Minibinder variants against a DUF35 domain-containing protein

The binder covers a surface made of strands and loops rich in aromatic residues, an accessible stretch of backbone, and an acidic patch on a helix. This surface belongs to the target, a DUF35 domain-containing protein from Bdellovibrionota. All structures and binding outcomes here are computed, not measured.

Target sequence: MNKEIYERLENLAFKETIPFCYSCYKYAPTGRCKTCFSDDLMRHLEGVGVEFGTGWVIKALLEECLEQPDFEEIFEQSIDDCYGEEVRVGWLTLNPAQIIKNEDPISWEMAKSEYIDSLVEDGEIFEFSGNYYWVNEIEALLVESEAS

Starting binder, 93 residues: SMKLRLRHFKKHYEQMADHMKDTLAEIKDKNQALYNELLALYNEVMGIIAQIQAVIDNDGLSEAQLEAKLKEFKAALHENIESFGDILERIHQ

Folding the sequences together gives this model.
Amino acid sequence: MNKEIYERLENLAFKETIPFCYSCYKYAPTGRCKTCFSDDLMRHLEGVGVEFGTGWVIKALLEECLEQPDFEEIFEQSIDDCYGEEVRVGWLTLNPAQIIKNEDPISWEMAKSEYIDSLVEDGEIFEFSGNYYWVNEIEALLVESEAS
Amino acid sequence: SMKLRLRHFKKHYEQMADHMKDTLAEIKDKNQALYNELLALYNEVMGIIAQIQAVIDNDGLSEAQLEAKLKEFKAALHENIESFGDILERIHQ
């Protein structure tokens, strides 16, 4: 997991939220409720909700601002790059990626999963809460947010 | 997208409404005046939830119209939060 990206996303989550006392239903910007004196506070993200922690905030912000890669399309392109887009079988002109996918769908899905894993390992995509995002798009979001 | 933000707003309102419902059950036989006041607020919030869903379901709204509706719901949410917090404070003295 890219530790720098996660730390910057966590800082953004703190910046975009306010500590909130759920029991008193009041903002607690100092980190302690002025009514009940609790310091065990949720975070309030306007128009999304109130919950403990920052993970749900990061998930909400990424979903709102970014789109996930189309892995089927990207994987097909990687196969096209490897084997070419056309092969002749008698009078037919066929696409090798489609042949492989149709004839061995189980191995296709395994290879696609391994390809996705390699993108994560290489630091090209960032996985968070079951979703995936291009690291360069997260960095652009962070730069824009940190500049404001 | 604006419709994703509206779905988040609806969920936020629903979370607050659930808290109000629990509070109503708690005070039902203890303070009729506060019960009636919170029930009125709860009914207002439930009405807003229905309005948000109607906006989400309307395929004929432009992005600018969706943004305008979102701003209205944002202002209402802020007021509803303040009102609920004031009621809770009065319940607890």

Binder helix 1 runs from target E64, along the target's G47–V50 segment, to target Y22 and Y25. Helix 3 meets target F20, C24, Y25, K26 and E46. Each mutant makes one substitution in the best binder so far, the incumbent, and is compared with it.

I81Y is predicted to bind much more weakly. The isoleucine, in helix 3, rests against target F20 and Y25, whereas the mutant cannot be placed reliably on the target. A tyrosine ring may be too bulky for this space.

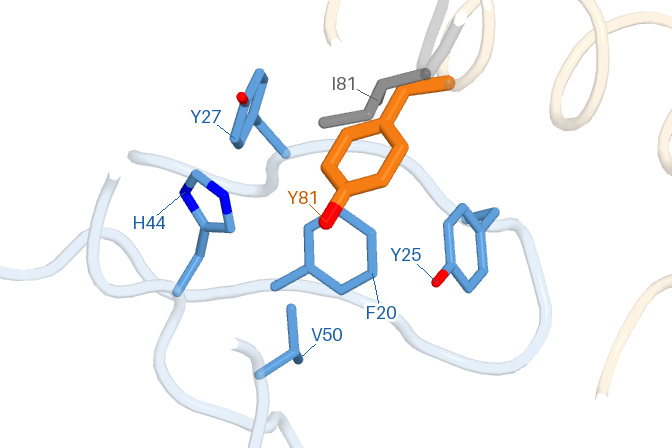
I81Y, with the old side chain in gray, the new one in orange, and target F20, Y25, Y27, H44 and V50 in blue. Dashes in these pictures mark polar contacts in a single prediction; the description keeps to bonds found in a majority of the models.

I81W also ranks far worse. Again no dependable complex emerges, which suggests that the space beside target F20 and Y25 cannot hold a large, rigid ring.

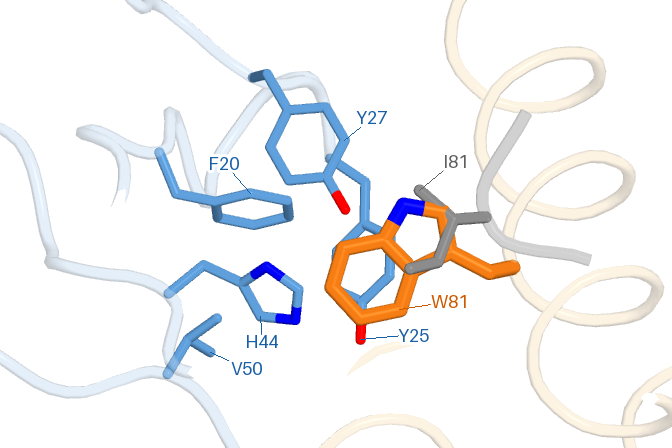
I81W beside target F20, Y25, Y27, H44 and V50.

With M16V, predicted affinity decreases sharply. The methionine extends from helix 1 to target Y25, and the mutant's binding mode is uncertain. Valine may be too short to reach the ring, and its branching suits a helix less well.

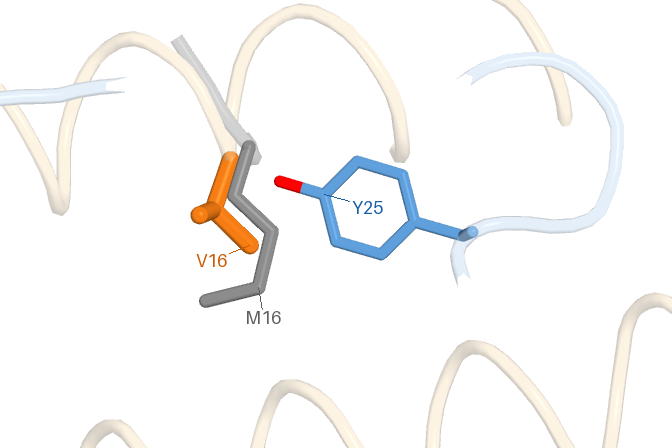
M16V beside target Y25.

R5K is computed to be favorable and gives the new incumbent. In helix 1, lysine keeps the arginine's packing against target E64 but not its salt bridge. Binder L4 now touches E64, while binder H8 hydrogen-bonds to it and meets target A60. The benefit may come from letting these neighbors settle against the target helix.

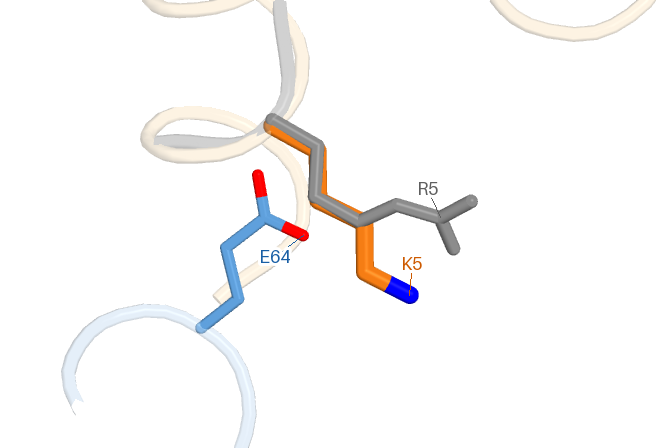
R5K beside target E64.

H12Y ranks worse. The histidine, in helix 1, lies along target H44 and E46–G49 and hydrogen-bonds to the backbone of G47 and V48. Tyrosine bonds to target H44 instead and reaches V50, while binder L4 and H8 lose contacts. The longer ring probably fits this backbone less closely.

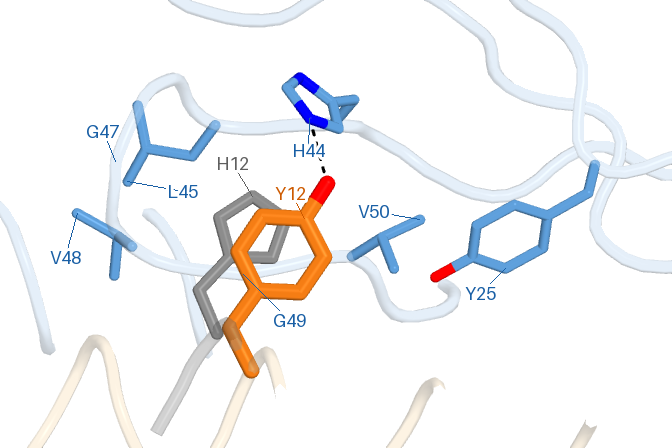
H12Y among target Y25, H44, L45 and G47–V50.

H78Q is computed to be strongly unfavorable. The histidine, in helix 3, only grazes target Y27, and glutamine hydrogen-bonds to it. In helix 1, binder K5 gains a salt bridge to target E64, but L4 and H8 lose their hold on that glutamate. The local contacts do not explain so large a drop.

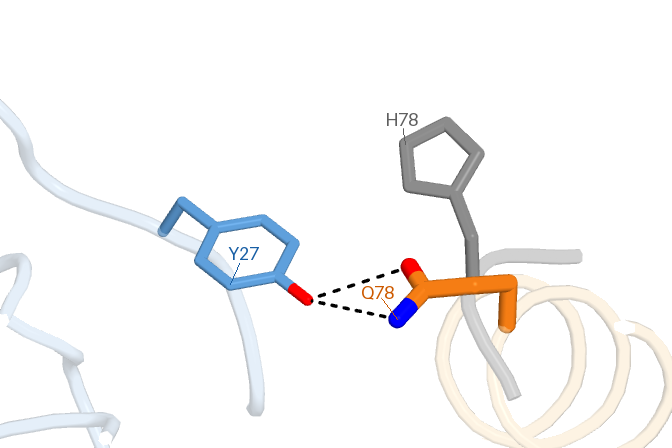
H78Q beside target Y27.

Predicted affinity decreases greatly with Q15M. The glutamine, in helix 1, sits against target V50 and hydrogen-bonds to its backbone. Methionine lacks the amide for this bond and lies against target M42 instead. Binder K5 and H12 gain contacts, but L4, K5 and H8 lose packing on the target helix, suggesting that the amide helps position helix 1.

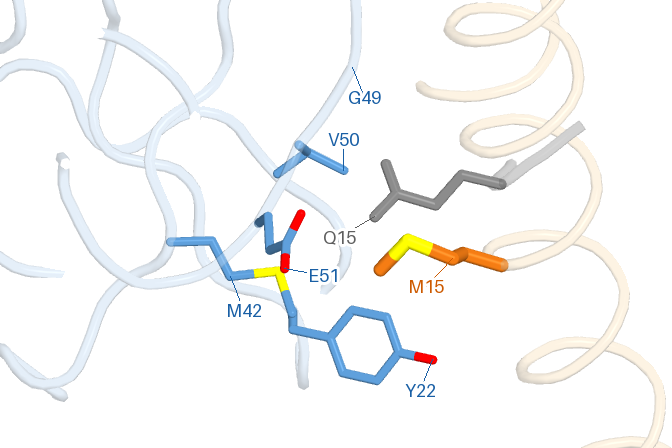
Q15M among target Y22, M42 and G49–E51.

K11R is predicted to bind more tightly and is carried forward alongside R5K. The lysine, in helix 1, scarcely reaches target V48. Arginine hydrogen-bonds to that residue's backbone and forms a salt bridge with target E51, probably because its broad guanidinium group can serve both partners.

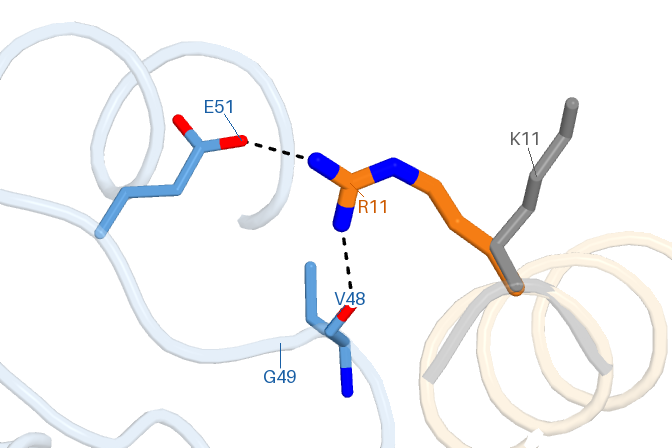
K11R beside target V48, G49 and E51.

H12Q ranks far worse than this incumbent. Glutamine keeps the backbone hydrogen bonds to target G47 and V48 and bonds to H44, but loses the bond to G49 and much of the histidine's packing. Binder L4 and H8 also lose contacts with the target helix. Polar groups alone seem unable to replace the ring.

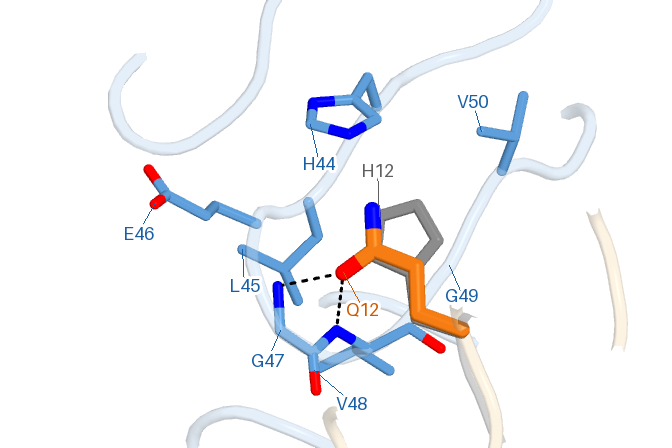
H12Q along target H44–V50.

H8N decreases predicted affinity. The histidine, in helix 1, spans target V48, A60 and E64 and hydrogen-bonds to E63 and E64. Asparagine retains only the V48 contact and appears too small to cover both strand and helix. Target E64 pairs with binder K5 and loses binder L4.

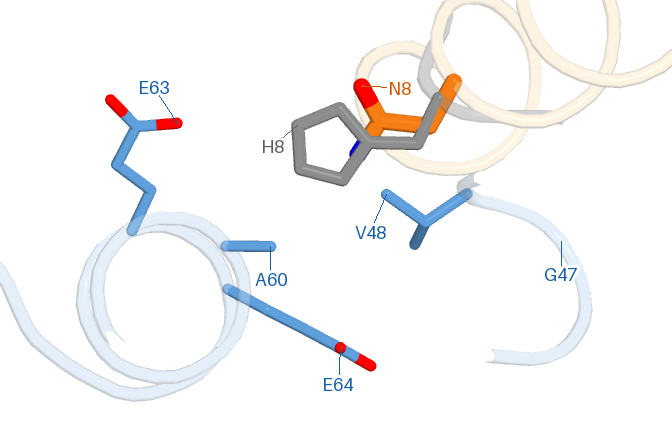
H8N among target G47, V48, A60, E63 and E64.

H19Y is predicted to bind far more weakly. Tyrosine keeps this helix 1 position's contact with target Y22, adds Y25 and hydrogen-bonds to the S23 backbone. Near the start of the helix, however, binder L4 leaves target E63 and E64, and binder H8 leaves A60. Accommodating the larger ring may shift the whole helix.

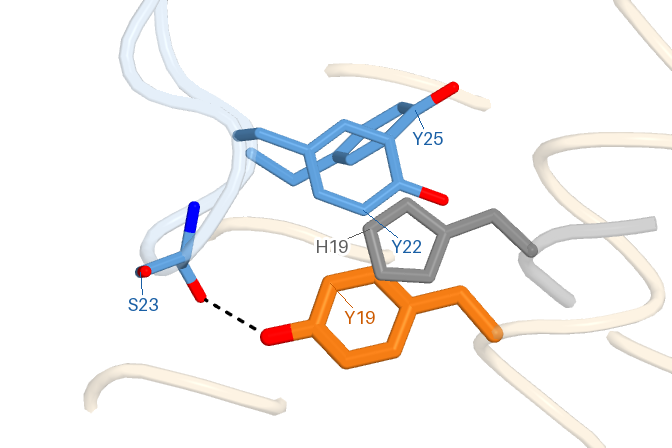
H19Y beside target Y22, S23 and Y25.

L4R is computed to be very unfavorable. The leucine, early in helix 1, lies against target E63 and E64. Arginine touches E63 and bonds to its backbone but forms no salt bridge, despite its complementary charge. Binder K5 pairs with target E64 while binder H8 loses A60 and E64, so the cost may lie in dislodging that histidine.

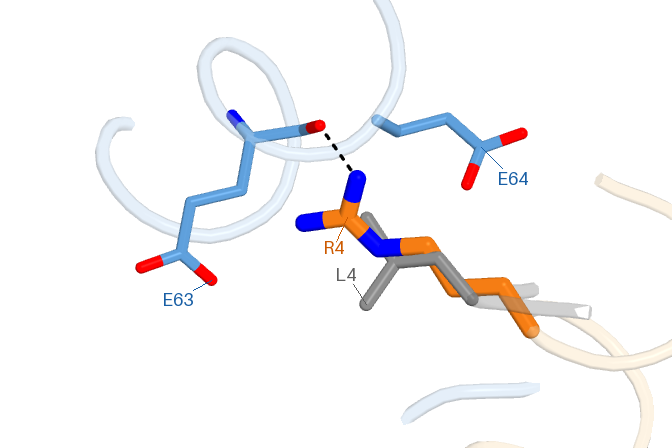
L4R beside target E63 and E64.

H8R ranks worse. Arginine forms salt bridges with target E63 and E64 but gives up the histidine's packing on V48, A60 and E64. Binder L4 and K5 lose packing too, although K5 gains a salt bridge. As with asparagine, the likely cost is the loss of a close fit between strand and helix.

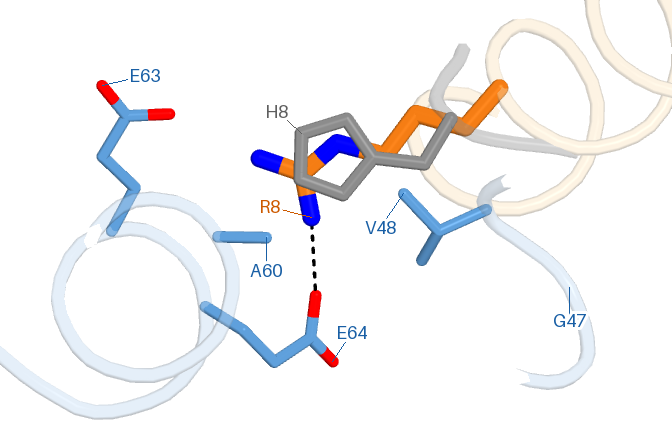
H8R among target G47, V48, A60, E63 and E64.

With H19V, predicted affinity decreases steeply. Valine still touches target Y22, and binder H78 gains a hydrogen bond to target Y27, but binder L4 and H8 lose contacts as they do with H19Y. Since larger and smaller replacements both fare badly, histidine's particular shape may help seat helix 1.

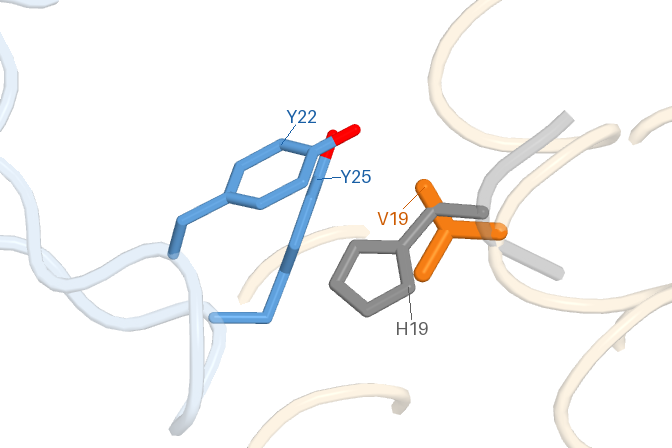
H19V beside target Y22 and Y25.

I81Q leaves predicted affinity about unchanged, and the incumbent keeps isoleucine. Glutamine preserves the packing on target F20 and Y25 and exchanges packing on H44 for hydrogen bonds to H44 and Y27. These may just offset the cost of burying an amide. Given the aromatic mutants, size seems to matter more here than polarity.

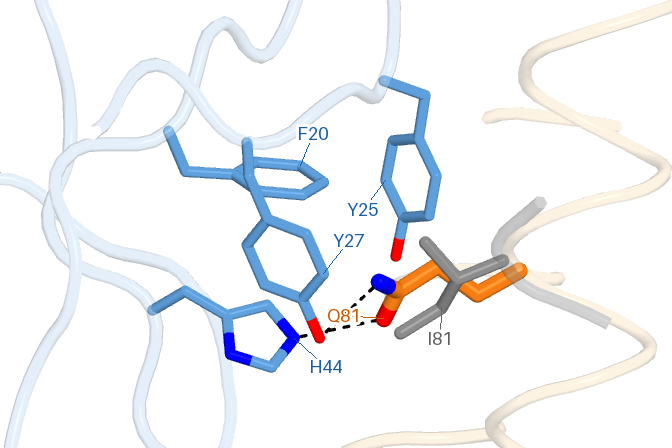
I81Q among target F20, Y25, Y27 and H44.

H12M ranks much worse. Methionine touches only target G49 and V50 and makes none of the histidine's backbone hydrogen bonds, while binder L4 and H8 again lose contacts. Together with tyrosine and glutamine, it suggests that this site prefers a compact ring combined with hydrogen-bonding ability.

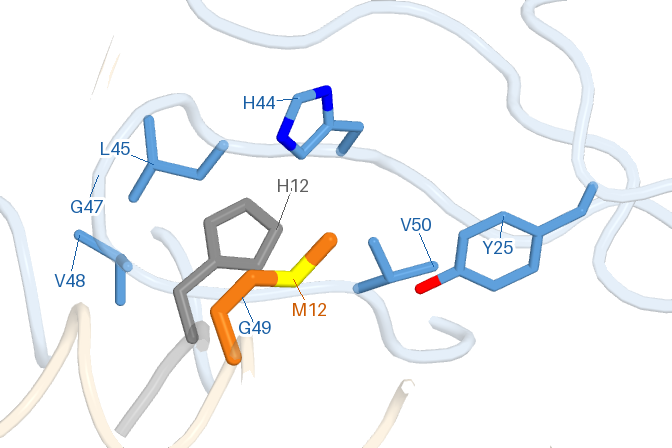
H12M among target Y25, H44, L45 and G47–V50.

G85L is computed to be highly unfavorable. The glycine, in helix 3, lightly brushes target C24, Y25 and K26, and leucine yields no trustworthy bound arrangement. The helix probably passes too close to the target to admit a bulky side chain.

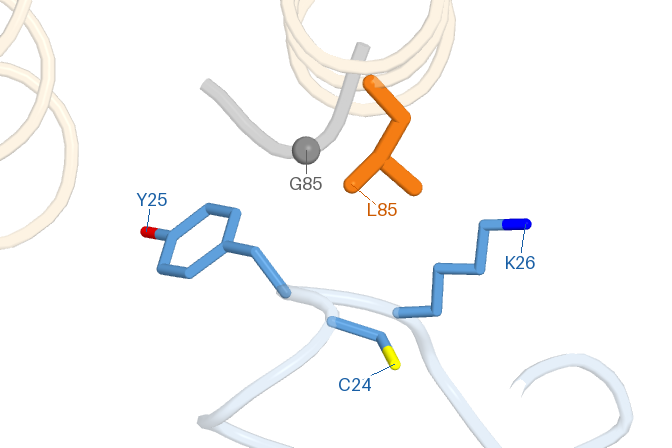
G85L beside target C24, Y25 and K26.

Predicted affinity increases with F9V, which joins the incumbent. In helix 1, valine and phenylalanine both rest on target G47 and make the same backbone-to-backbone hydrogen bond with it. Elsewhere, binder E89 loses packing on target K26. The ring appears dispensable, but the contacts do not explain the gain.

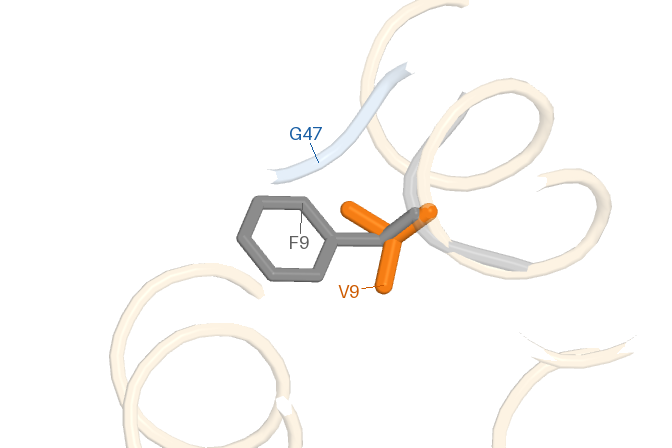
F9V beside target G47.

The best design overall carries R5K, F9V and K11R. It is predicted to bind far more tightly than the starting binder, and its interface is modelled with confidence.

Final sequence: SMKLKLRHVKRHYEQMADHMKDTLAEIKDKNQALYNELLALYNEVMGIIAQIQAVIDNDGLSEAQLEAKLKEFKAALHENIESFGDILERIHQ

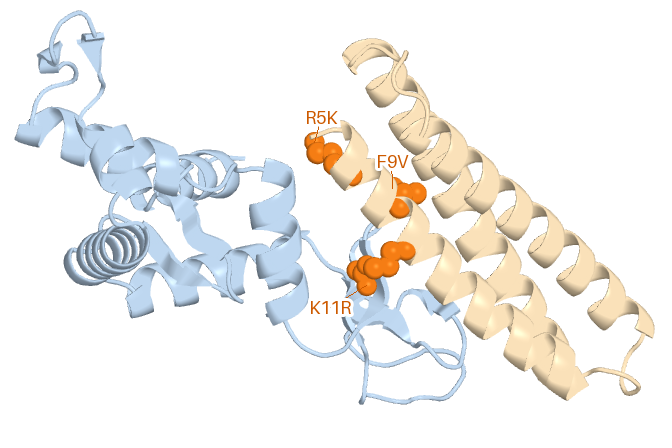
The final complex, with the target in pale blue, the binder in pale orange and the side chains from R5K, F9V and K11R as orange spheres.

The predictions favor a binder whose first helix hydrogen-bonds to the backbone of target G47–V50, using arginine at 11, histidine at 12, glutamine at 15 and the main chain at 9, where valine ranks above phenylalanine. At the target's acidic helix, they favor close packing by binder L4, K5 and H8 over arginine at any of these positions. The aromatic patch of target F20, Y22 and Y25 is covered by binder M16, H19 and a medium-sized residue at 81, either isoleucine or glutamine. In the final model, binder F84 and L88 also cover target Y25, and binder D86 and E89 pair with target K26, though no mutant tests these.

The predictions also favor keeping binder H78, which ends up hydrogen-bonded to target E46, and glycine at 85. They disfavor large rings at 81, leucine at 85, valine at 16, and substitutions that gain a local hydrogen bond or salt bridge while loosening binder L4 and H8 from the target.